The target is the nucleotidyl transferase AbiEii toxin of a type IV toxin–antitoxin system from Pseudobutyrivibrio.

Target sequence: MTIGEMFSCKFIEGKELYPLQKWYNSLLAKTPDDIDVADVLHMFRQKMFMEFAVEKALDMLQENIFIGELWPGELLEKISMLDAGMFHNQKSKLEYIKKKGTSELKDYTCSFFEDDIQDIKNSLARIHSILEII

Starting nanobody, numbered sequentially along the chain like the target: QVKLQESGGGLVQPGGSLRLSCASSVPISPFNFMGWYRQAPGKQRELVAGIDRSGDTEYADSVKGRFTISRDDAKNTVFLQMNSLTTEDTAVYYCNAERISRSGTSQYWGQGTQVTVSS

Predicted complex (target, then binder):
């Protein structure tokens, strides 16, 4: 079942589509299993399919806390900046992600890029704050 | 501090082979791109071969089929295998790494290694 079928969306038609419209049509043709981290991040940037994007993001983070399109921790950061209301019924997944991220960051010893480490720490702190109010 | 150190250059006959190595002082897995550039006297520096984190490669047209870039993340090293060398390949070869972070893009360069193809 494609994304377009799941949400009853039609392809955007036209002779000269803009890059965003081309991406949107390509997204609609994918199945949920074809969705990668770049797609999820793009959905967040465009504020499209937000509940689906959050569910996919949490599933990806449970597998790889440091997943990103361009740098480590990119998805974690984006999730940490969402409104707390986006995580209703998701508290246990967020708790797992925070615990896993805190533990695994201790073992992230092969990276000398301290700014990535600090960004991940900041993201985990924001997730802690979300967990306190949901 | 990222340091890139090239090795494996030298003098070689036409038709010969060399293997260049670029050793990194830090893990190479965080770099979004690593590559080899070359600069001959009086010419602009040009991309010879590149490899991204996914292992996807690209090559200058002049070296396709003769040169192979590869990476070994465990050894923090990128290699350039150069076969069927010609005098046109004579240049200083530079290793390059590119990193993308939240704050932007950084590039790192080695000091270069001379490759001379001469009969």
């Amino acid at each position: 079942m494609t994304i377009g079928e799941m949400f009853s969306c039609k392809f955007i038609e036209g002779k000269e589509l803009y890059p965003l419209q081309k991406w949107y049509n390509s997204l609609l043709a994918k199945t949920p299993d074809d969705i990668d981290v770049a797609d999820v991040l793009h959905m967040f940037r465009q504020k499209m399919f937000m509940e689906f994007a959050v569910e996919k993001a949490l599933d990806m983070l449970q597998e790889n806390i440091f997943i990103g399109e361009l740098w480590p921790g990119e998805l974690l950061e984006k999730i940490s900046m969402l409104d707390a209301g986006m995580f209703h019924n998701q508290k246990s997944k967020l708790e797992y992600i925070k615990k896993k991220g805190t533990s695994e960051l201790k073992d992230y010893t092969c990276s000398f890029f301290e700014d990535d480490i600090q960004d991940i720490k900041n993201s985990l702190a924001r997730i802690h704050s979300i967990l306190e109010i949901i | 501090q990222v340091k890139l150190q090239e090795s494996g250059g030298g003098l070689v006959q036409p038709g010969g082979s060399l293997r260049l190595s670029c050793a990194s002082s830090v893990p190479i897995s965080p770099f979004n791109f690593m590559g080899w550039y070359r600069q001959a006297p009086g010419k602009q520096r040009e991309l010879v071969a590149g490899i991204d984190r996914s292992g996807d490669t690209e090559y200058a047209d002049s070296v396709k089929g003769r040169f192979t870039i590869s990476r070994d993340d465990a050894k923090n090293t990128v290699f350039l295998q150069m076969n069927s060398l010609t005098t046109e390949d004579t240049a200083v070869y530079y290793c390059n790494a590119e990193r993308i972070s939240r704050s932007g893009t950084s590039q790192y360069w080695g000091q270069g290694t001379q490759v001379t193809v001469s009969s």

Every structure and every gain or loss in binding described here is a computed prediction, unchecked by experiment.

Round 1 makes the edit R102P in the nanobody's CDR3, and the variant ranks far lower than the starting design. The binder's Arg102 lies against the target's Trp71, Glu77 and Asp119, forming a salt bridge with Glu77. Proline has neither the reach nor the charge for that bridge, and the variant cannot be placed reliably on the target. The starting design remains the incumbent, the best so far.

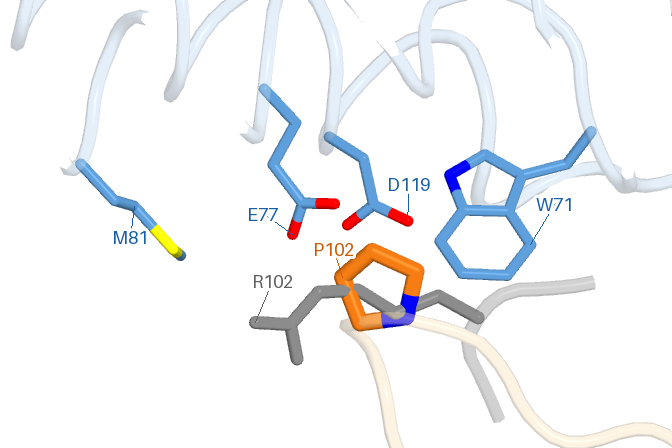
R102P beside target residues Trp71, Glu77, Met81 and Asp119, with the old side chain in gray, the new one in orange and the target's residues in blue. Only one of the repeated predictions is pictured each time, with dashes for its possible hydrogen bonds; the text follows the consensus of the predictions, so the two can differ.

Round 2 tries R102V, and predicted binding is again much weaker. Valine could offer a small hydrophobic surface to the target's Trp71, but it cannot pair with Glu77, and no dependable binding mode emerges. The starting design seems to lean heavily on this arginine, which stays.

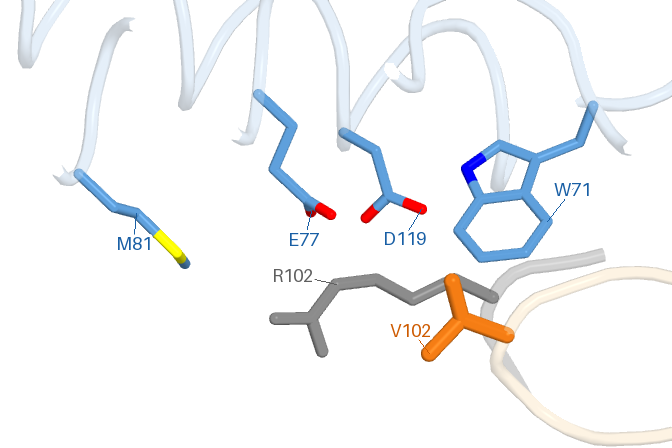
R102V laid onto the earlier design's pose, near the target's Trp71, Glu77, Met81 and Asp119.

Round 3 combines V26M and P30R in CDR1 with S103R in CDR3, and the variant ranks higher. Val26 had no lasting contact, whereas Met26 reaches the target's Phe113. Pro30 rested only on Phe113; Arg30 lies along Ser111, Phe112 and Phe113 and hydrogen bonds to the Ser111 backbone. Ser103 merely grazed the target's Asp115, but Arg103 presses against it and forms salt bridges with Asp115 and Asp119. A long, positive side chain is a natural match for that acidic stretch of helix, although this round cannot divide the credit among the edits. All three pass into the new incumbent.

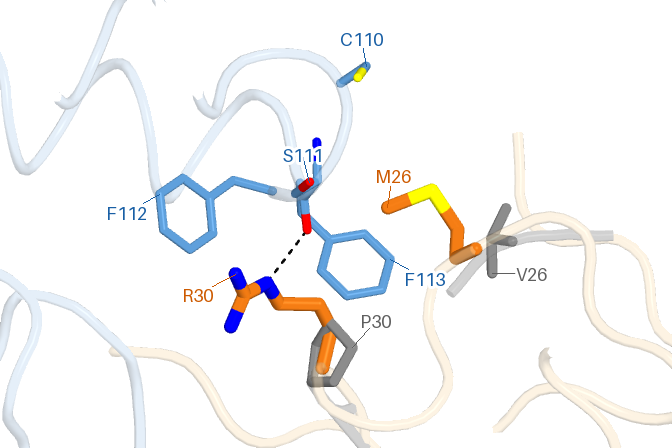
P30R and V26M with the target's Cys110, Ser111, Phe112 and Phe113.

Round 4 pairs R30L with R99V, and the result falls far below the incumbent. In CDR3, the binder's Arg99 lies against the target's Phe113 while forming salt bridges with Asp115 and Asp116. Valine cannot make those bridges, and leucine cannot supply the side-chain hydrogen bond that Arg30 gives to the Ser111 backbone. The variant finds no convincing position on the target. Either loss could be responsible, and both edits are dropped.

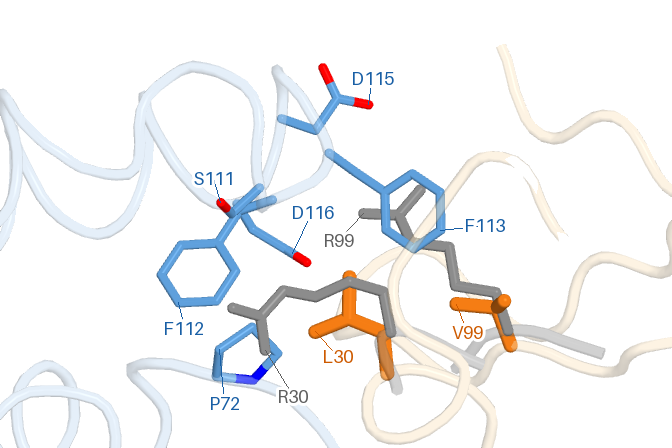
R30L and R99V among the target's Pro72, Ser111, Phe112, Phe113, Asp115 and Asp116.

In round 5, the CDR3 edits R99Q, I100T and S101T make predicted binding much weaker. Glutamine can form hydrogen bonds but brings no charge to the target's Asp115 and Asp116. Threonine offers less hydrophobic surface than Ile100, which sits against the target's Leu70 and Trp71. Ser101 only brushed Trp71, Asp115 and Asp116, so it had little direct contact to lose. With no trustworthy model of the complex, the individual effects remain unknown, and the incumbent stands.

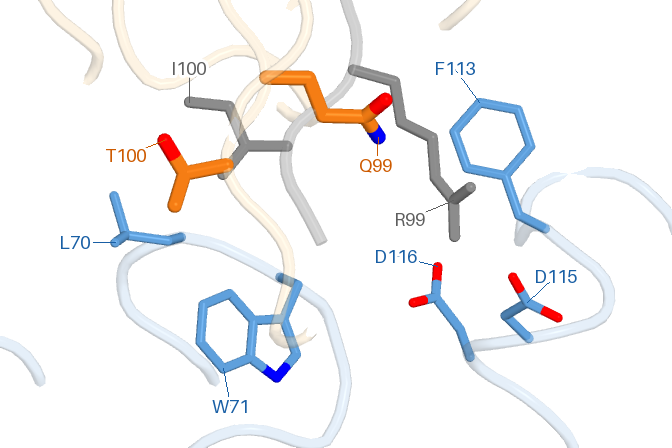
R99Q and I100T with the target's Leu70, Trp71, Phe113, Asp115 and Asp116.

Round 6 applies R102P to the current incumbent, and the variant ranks far lower. As in round 1, the side chain that pairs with the target's Glu77 is gone, and the placement of the nanobody becomes uncertain. The neighboring Arg103 is evidently not enough to compensate in this sequence, so Arg102 is retained.

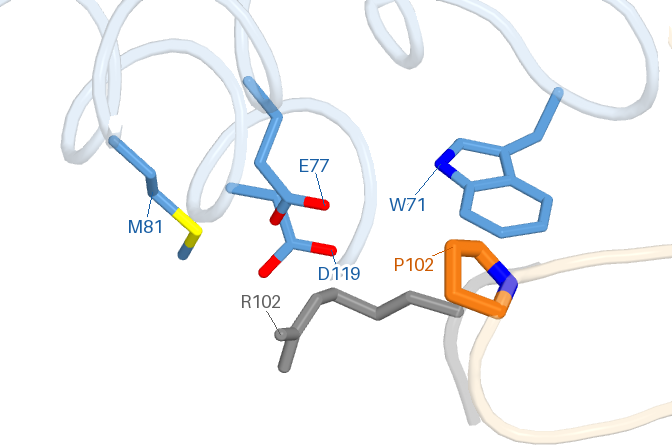
R102P laid onto the earlier design's pose, with the target's Trp71, Glu77, Met81 and Asp119.

Round 7 tests R102I, with a large drop in predicted binding. Isoleucine has more hydrophobic surface than valine to offer the target's Trp71, but it is just as unable to pair with Glu77. No reliable complex emerges, which suggests that hydrophobic bulk alone does not replace the arginine here. The incumbent is unchanged.

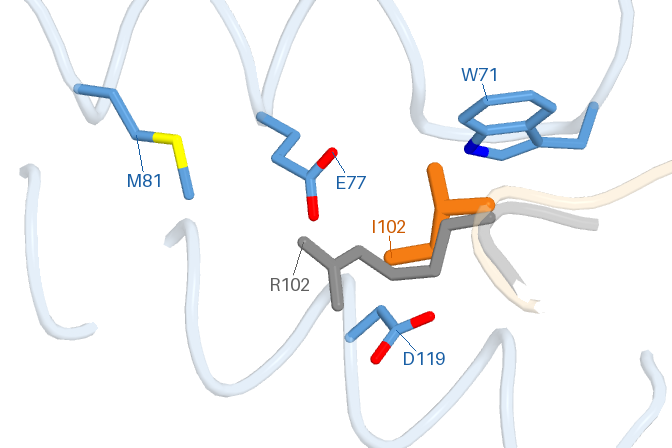
R102I laid onto the earlier design's pose, beside the target's Trp71, Glu77, Met81 and Asp119.

Round 8 introduces R30I together with R53L in CDR2, and the pair ranks far lower. Ile30 still touches the target's Phe113, but gives up the hydrogen bond to the Ser111 backbone and the contacts with Ser111 and Phe112. Arg53, which only skims the target's Leu70 in the incumbent, becomes a leucine with no consistent partner. The binder's Met26 and Phe31 also come away from Phe113. Most of the visible damage is thus in CDR1, though the edits are not tested separately. Neither is kept.

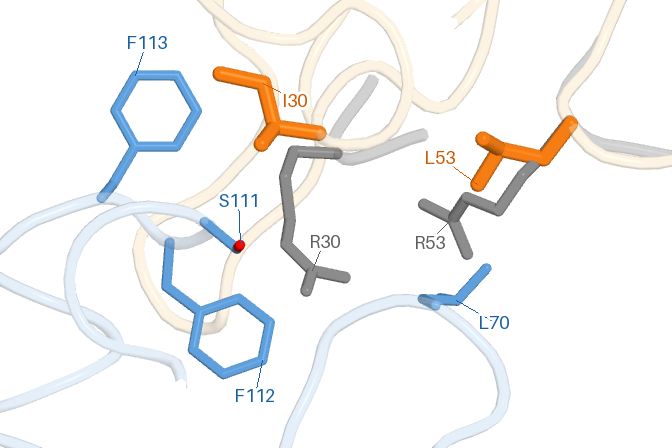
R30I and R53L with the target's Leu70, Ser111, Phe112 and Phe113.

Round 9 makes the reversion M26V, and predicted binding is stronger. Val26 lacks methionine's contact with the target's Phe113, and the binder's Phe31 loses touch with that ring too. Meanwhile, Arg30 now hydrogen bonds to the backbone of the target's Cys110. The smaller residue may let CDR1 settle more comfortably, but the contacts do not clearly explain the gain. Methionine was apparently a passenger in round 3. The new incumbent differs from the start only by P30R and S103R.

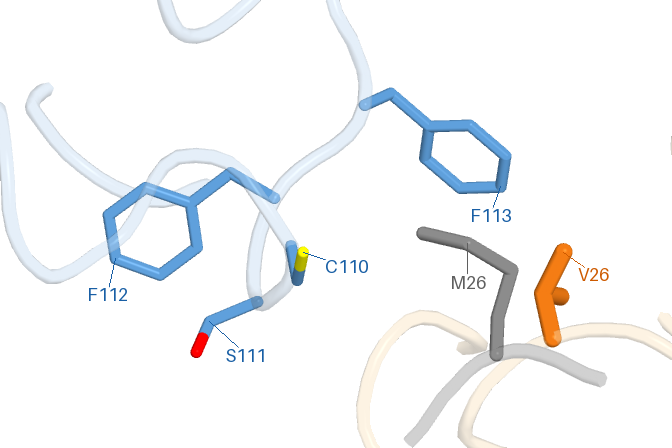
M26V near the target's Cys110, Ser111, Phe112 and Phe113.

Round 10 combines R30M and R102Y, and the design ranks far lower. Methionine is long and flexible enough that it might cover the target's Phe112 and Phe113, but it cannot donate arginine's hydrogen bond to the Cys110 backbone. Tyrosine could in principle lie against Trp71, yet it has no positive charge for Glu77. The predictions do not settle on a binding mode, and both arginines stay.

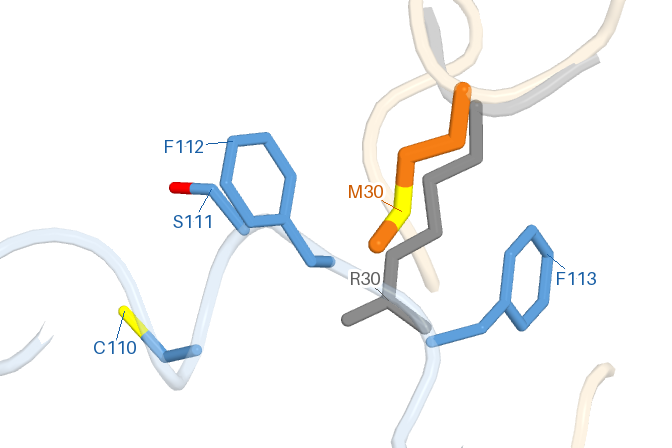
R30M beside the target's Cys110, Ser111, Phe112 and Phe113.

Round 11 brings R30F, R53Y and R102A, and predicted binding is far weaker. Phenylalanine might seem suited to the target's Phe112 and Phe113, but its ring cannot reproduce the hydrogen bond to Cys110. Tyrosine replaces an arginine at the fringe of Leu70, and alanine is too short to span Trp71, Glu77 and Asp119. The edits also strip considerable positive charge from a binder facing an acidic site, a plausible reason why no credible complex results. All are discarded.

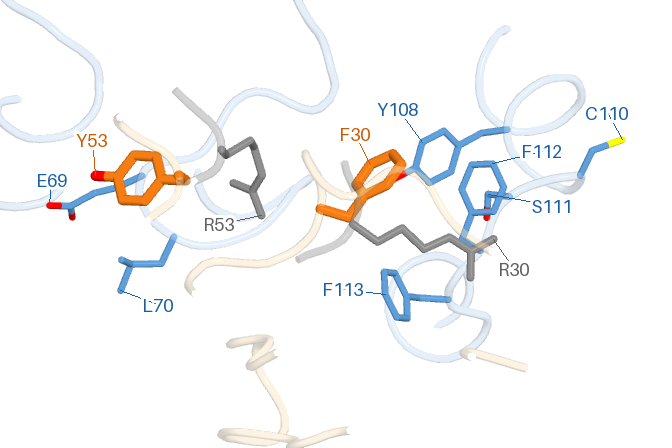
R30F and R53Y with the target's Glu69, Leu70, Tyr108, Cys110, Ser111, Phe112 and Phe113.

With R53V and R99D, round 12 yields a variant that ranks far below the incumbent and cannot be positioned with any assurance. Arg53 had only a marginal contact with the target's Leu70. Asp99, however, reverses the charge of the residue facing Asp115 and Asp116, so repulsion would be expected in place of salt bridges. That makes R99D the likelier cause, although it is not isolated. The incumbent holds.

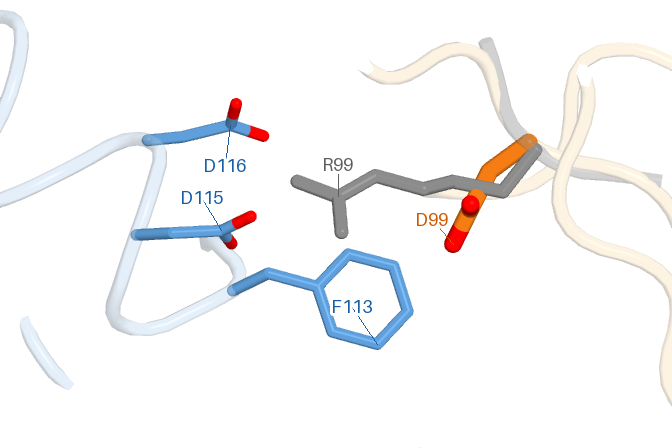
R99D laid onto the earlier design's pose, with the target's Phe113, Asp115 and Asp116.

Round 13 makes the conservative edit R99K, and predicted binding is weaker. Lys99 keeps the contact with the target's Phe113 and the salt bridge with Asp116, but loses the bridge to Asp115. The binder's Phe31 returns to Phe113 without making up the difference. Arginine's broad, flat guanidinium group can engage neighboring carboxylates at once, which lysine's compact amino group does less readily. Shape appears to matter as well as charge, and Arg99 stays.

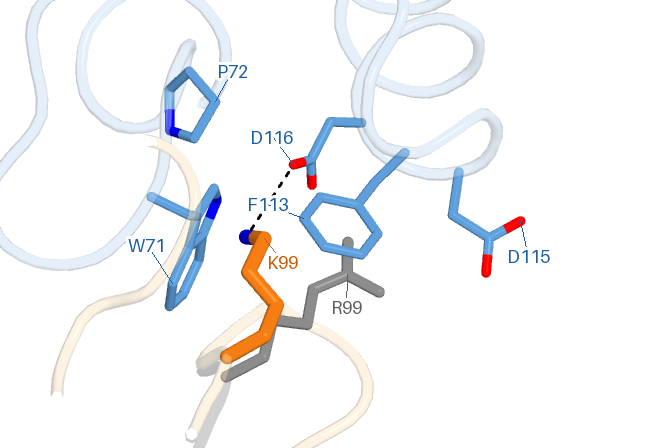
R99K among the target's Trp71, Pro72, Phe113, Asp115 and Asp116.

In round 14, R30H ranks lower than the incumbent. His30 hydrogen bonds to the backbone of the target's Ser111 instead of Cys110, and it lies against Ser111 and Phe112 but no longer Phe113. A backbone hydrogen bond alone therefore seems insufficient. Histidine is shorter and mostly uncharged, and probably covers this loop less well than arginine. The edit is set aside.

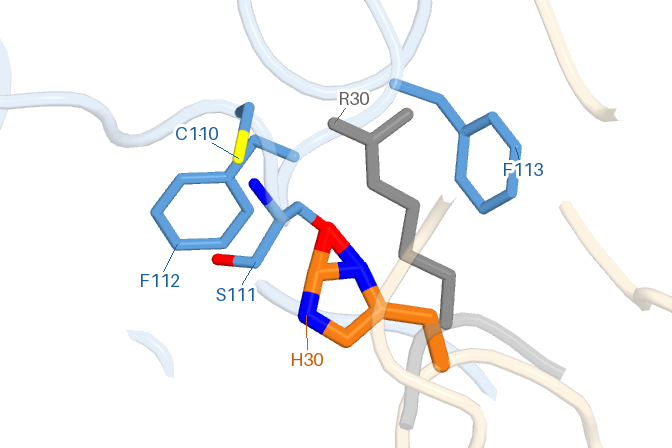
R30H with the target's Cys110, Ser111, Phe112 and Phe113.

Round 15 tries R99Y, which weakens predicted binding. Tyr99 preserves the contact with the target's Phe113 but forms no salt bridge with Asp115 or Asp116, and the nanobody shifts. Its Arg30 leaves Cys110 and Phe112 to meet Pro72 and pair with Asp116, while its framework residue Val2 loses Phe113. Taken with the lysine result, this suggests that position 99 needs to serve the aspartates as well as the ring. The incumbent is retained.

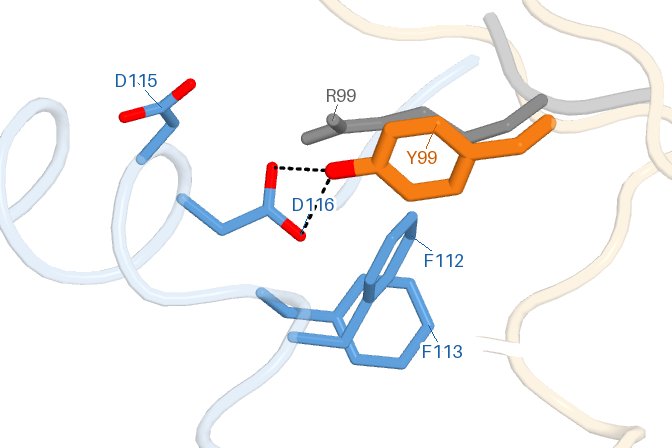
R99Y beside the target's Phe112, Phe113, Asp115 and Asp116.

Round 16 joins R30N and N32D in CDR1 with I100F in CDR3, and the variant ranks far lower. Asn30 keeps the hydrogen bond to the target's Cys110 and the contact with Phe113, but loses Phe112. Asn32 had hydrogen bonded to the backbone of the target's Leu70; Asp32, whose side chain is ordinarily no donor, only grazes that residue and brings negative charge toward an acidic surface. Phe100 holds Leu70 but loses Trp71. New contacts from the binder's Val26 to Phe112 and from Phe31 to Phe113 do not offset these changes, and none of the edits is carried forward.

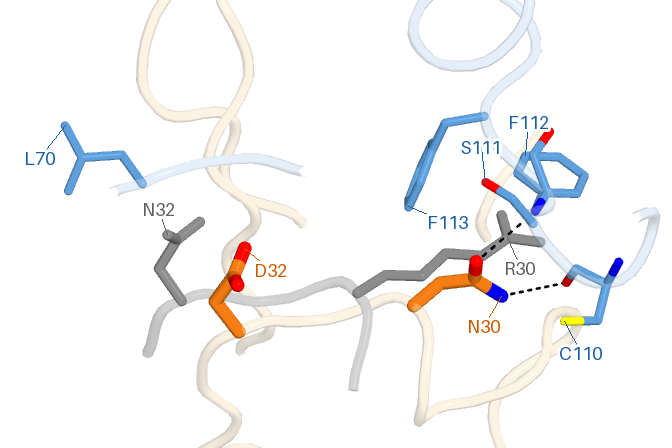
R30N and N32D with the target's Leu70, Cys110, Ser111, Phe112 and Phe113.

Round 17 pairs P27V in CDR1 with R102P, and predicted binding is stronger. Pro27 was only just in reach of the target's Cys110, whereas Val27 rests against Ser111. Pro102 keeps the contact with Trp71 while giving up Asp119 and the salt bridge with Glu77. The binder's Arg30 moves from Cys110 and Phe112 to lie against Pro72 and form a salt bridge with Asp116, and Phe31 regains Phe113.

R102P alone ranked far lower in rounds 1 and 6, so its effect appears to depend on the surrounding sequence. Removing Pro27 may free CDR1 to adopt an arrangement in which the Glu77 bridge is dispensable. However, P27V is never tested alone, and position 26 has also changed since round 6, so the proline at 102 could be either helpful or merely tolerated. Both edits are kept.

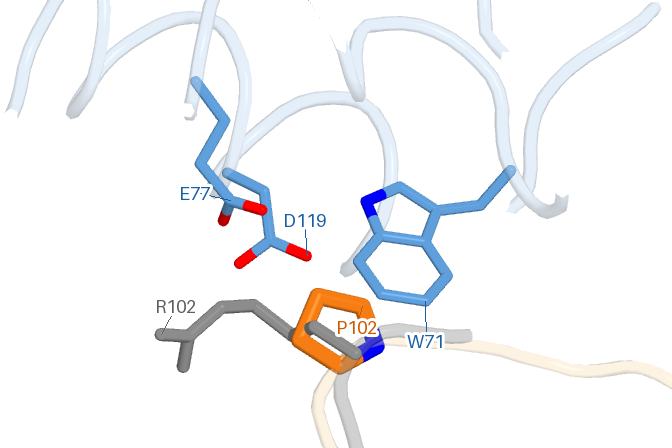
R102P with the target's Trp71, Glu77 and Asp119.

This incumbent is the best design overall. It carries P27V, P30R, R102P and S103R and ranks far higher than the start, with moderate confidence in its predicted interface.

Final sequence: QVKLQESGGGLVQPGGSLRLSCASSVVISRFNFMGWYRQAPGKQRELVAGIDRSGDTEYADSVKGRFTISRDDAKNTVFLQMNSLTTEDTAVYYCNAERISPRGTSQYWGQGTQVTVSS

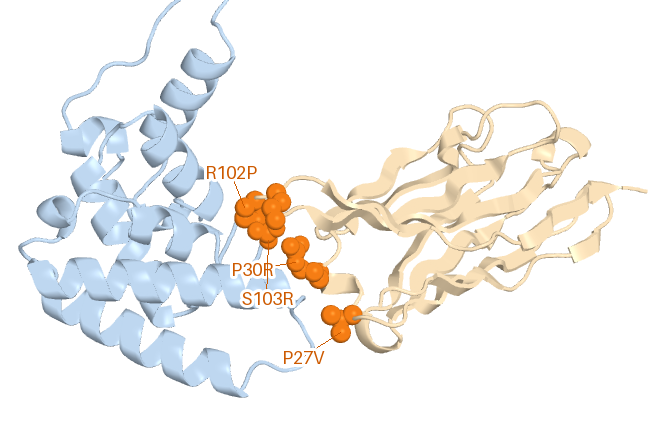
The whole final complex, with the target in pale blue, the binder in pale orange and the side chains that differ from the start as orange spheres.

For this target, the predictions favor a binder that covers exposed hydrophobic loop residues while supplying positive charge to the adjacent acidic helix. The target's Phe113 is the hub, surrounded by the binder's Val2, Arg30, Phe31 and Arg99. Arginine is preferred at binder position 99, where it bridges Asp115 and Asp116, and at position 30, where its length lets it reach either the loop backbone or Asp116. Arg103, introduced alongside Arg30, extends the charge pairing to Asp115 and Asp119.

Around the target's Leu70 and Trp71, the favored design keeps an aliphatic side chain, Ile100, against both residues and a hydrogen bond donor, Asn32, at the Leu70 backbone. Valine is preferred over methionine at binder position 26, and Val27 adds contact with the target's Ser111. Position 102 depends on context: arginine paired with Glu77 is favored while Pro27 is present, and proline against Trp71 fares well only in the design that also has Val27.

The predictions argue against replacing Arg30 or Arg99, even with histidine or lysine, and against variants that put acidic residues at position 32 or 99. They also give little support to trading these charged and polar contacts for hydrophobic bulk alone.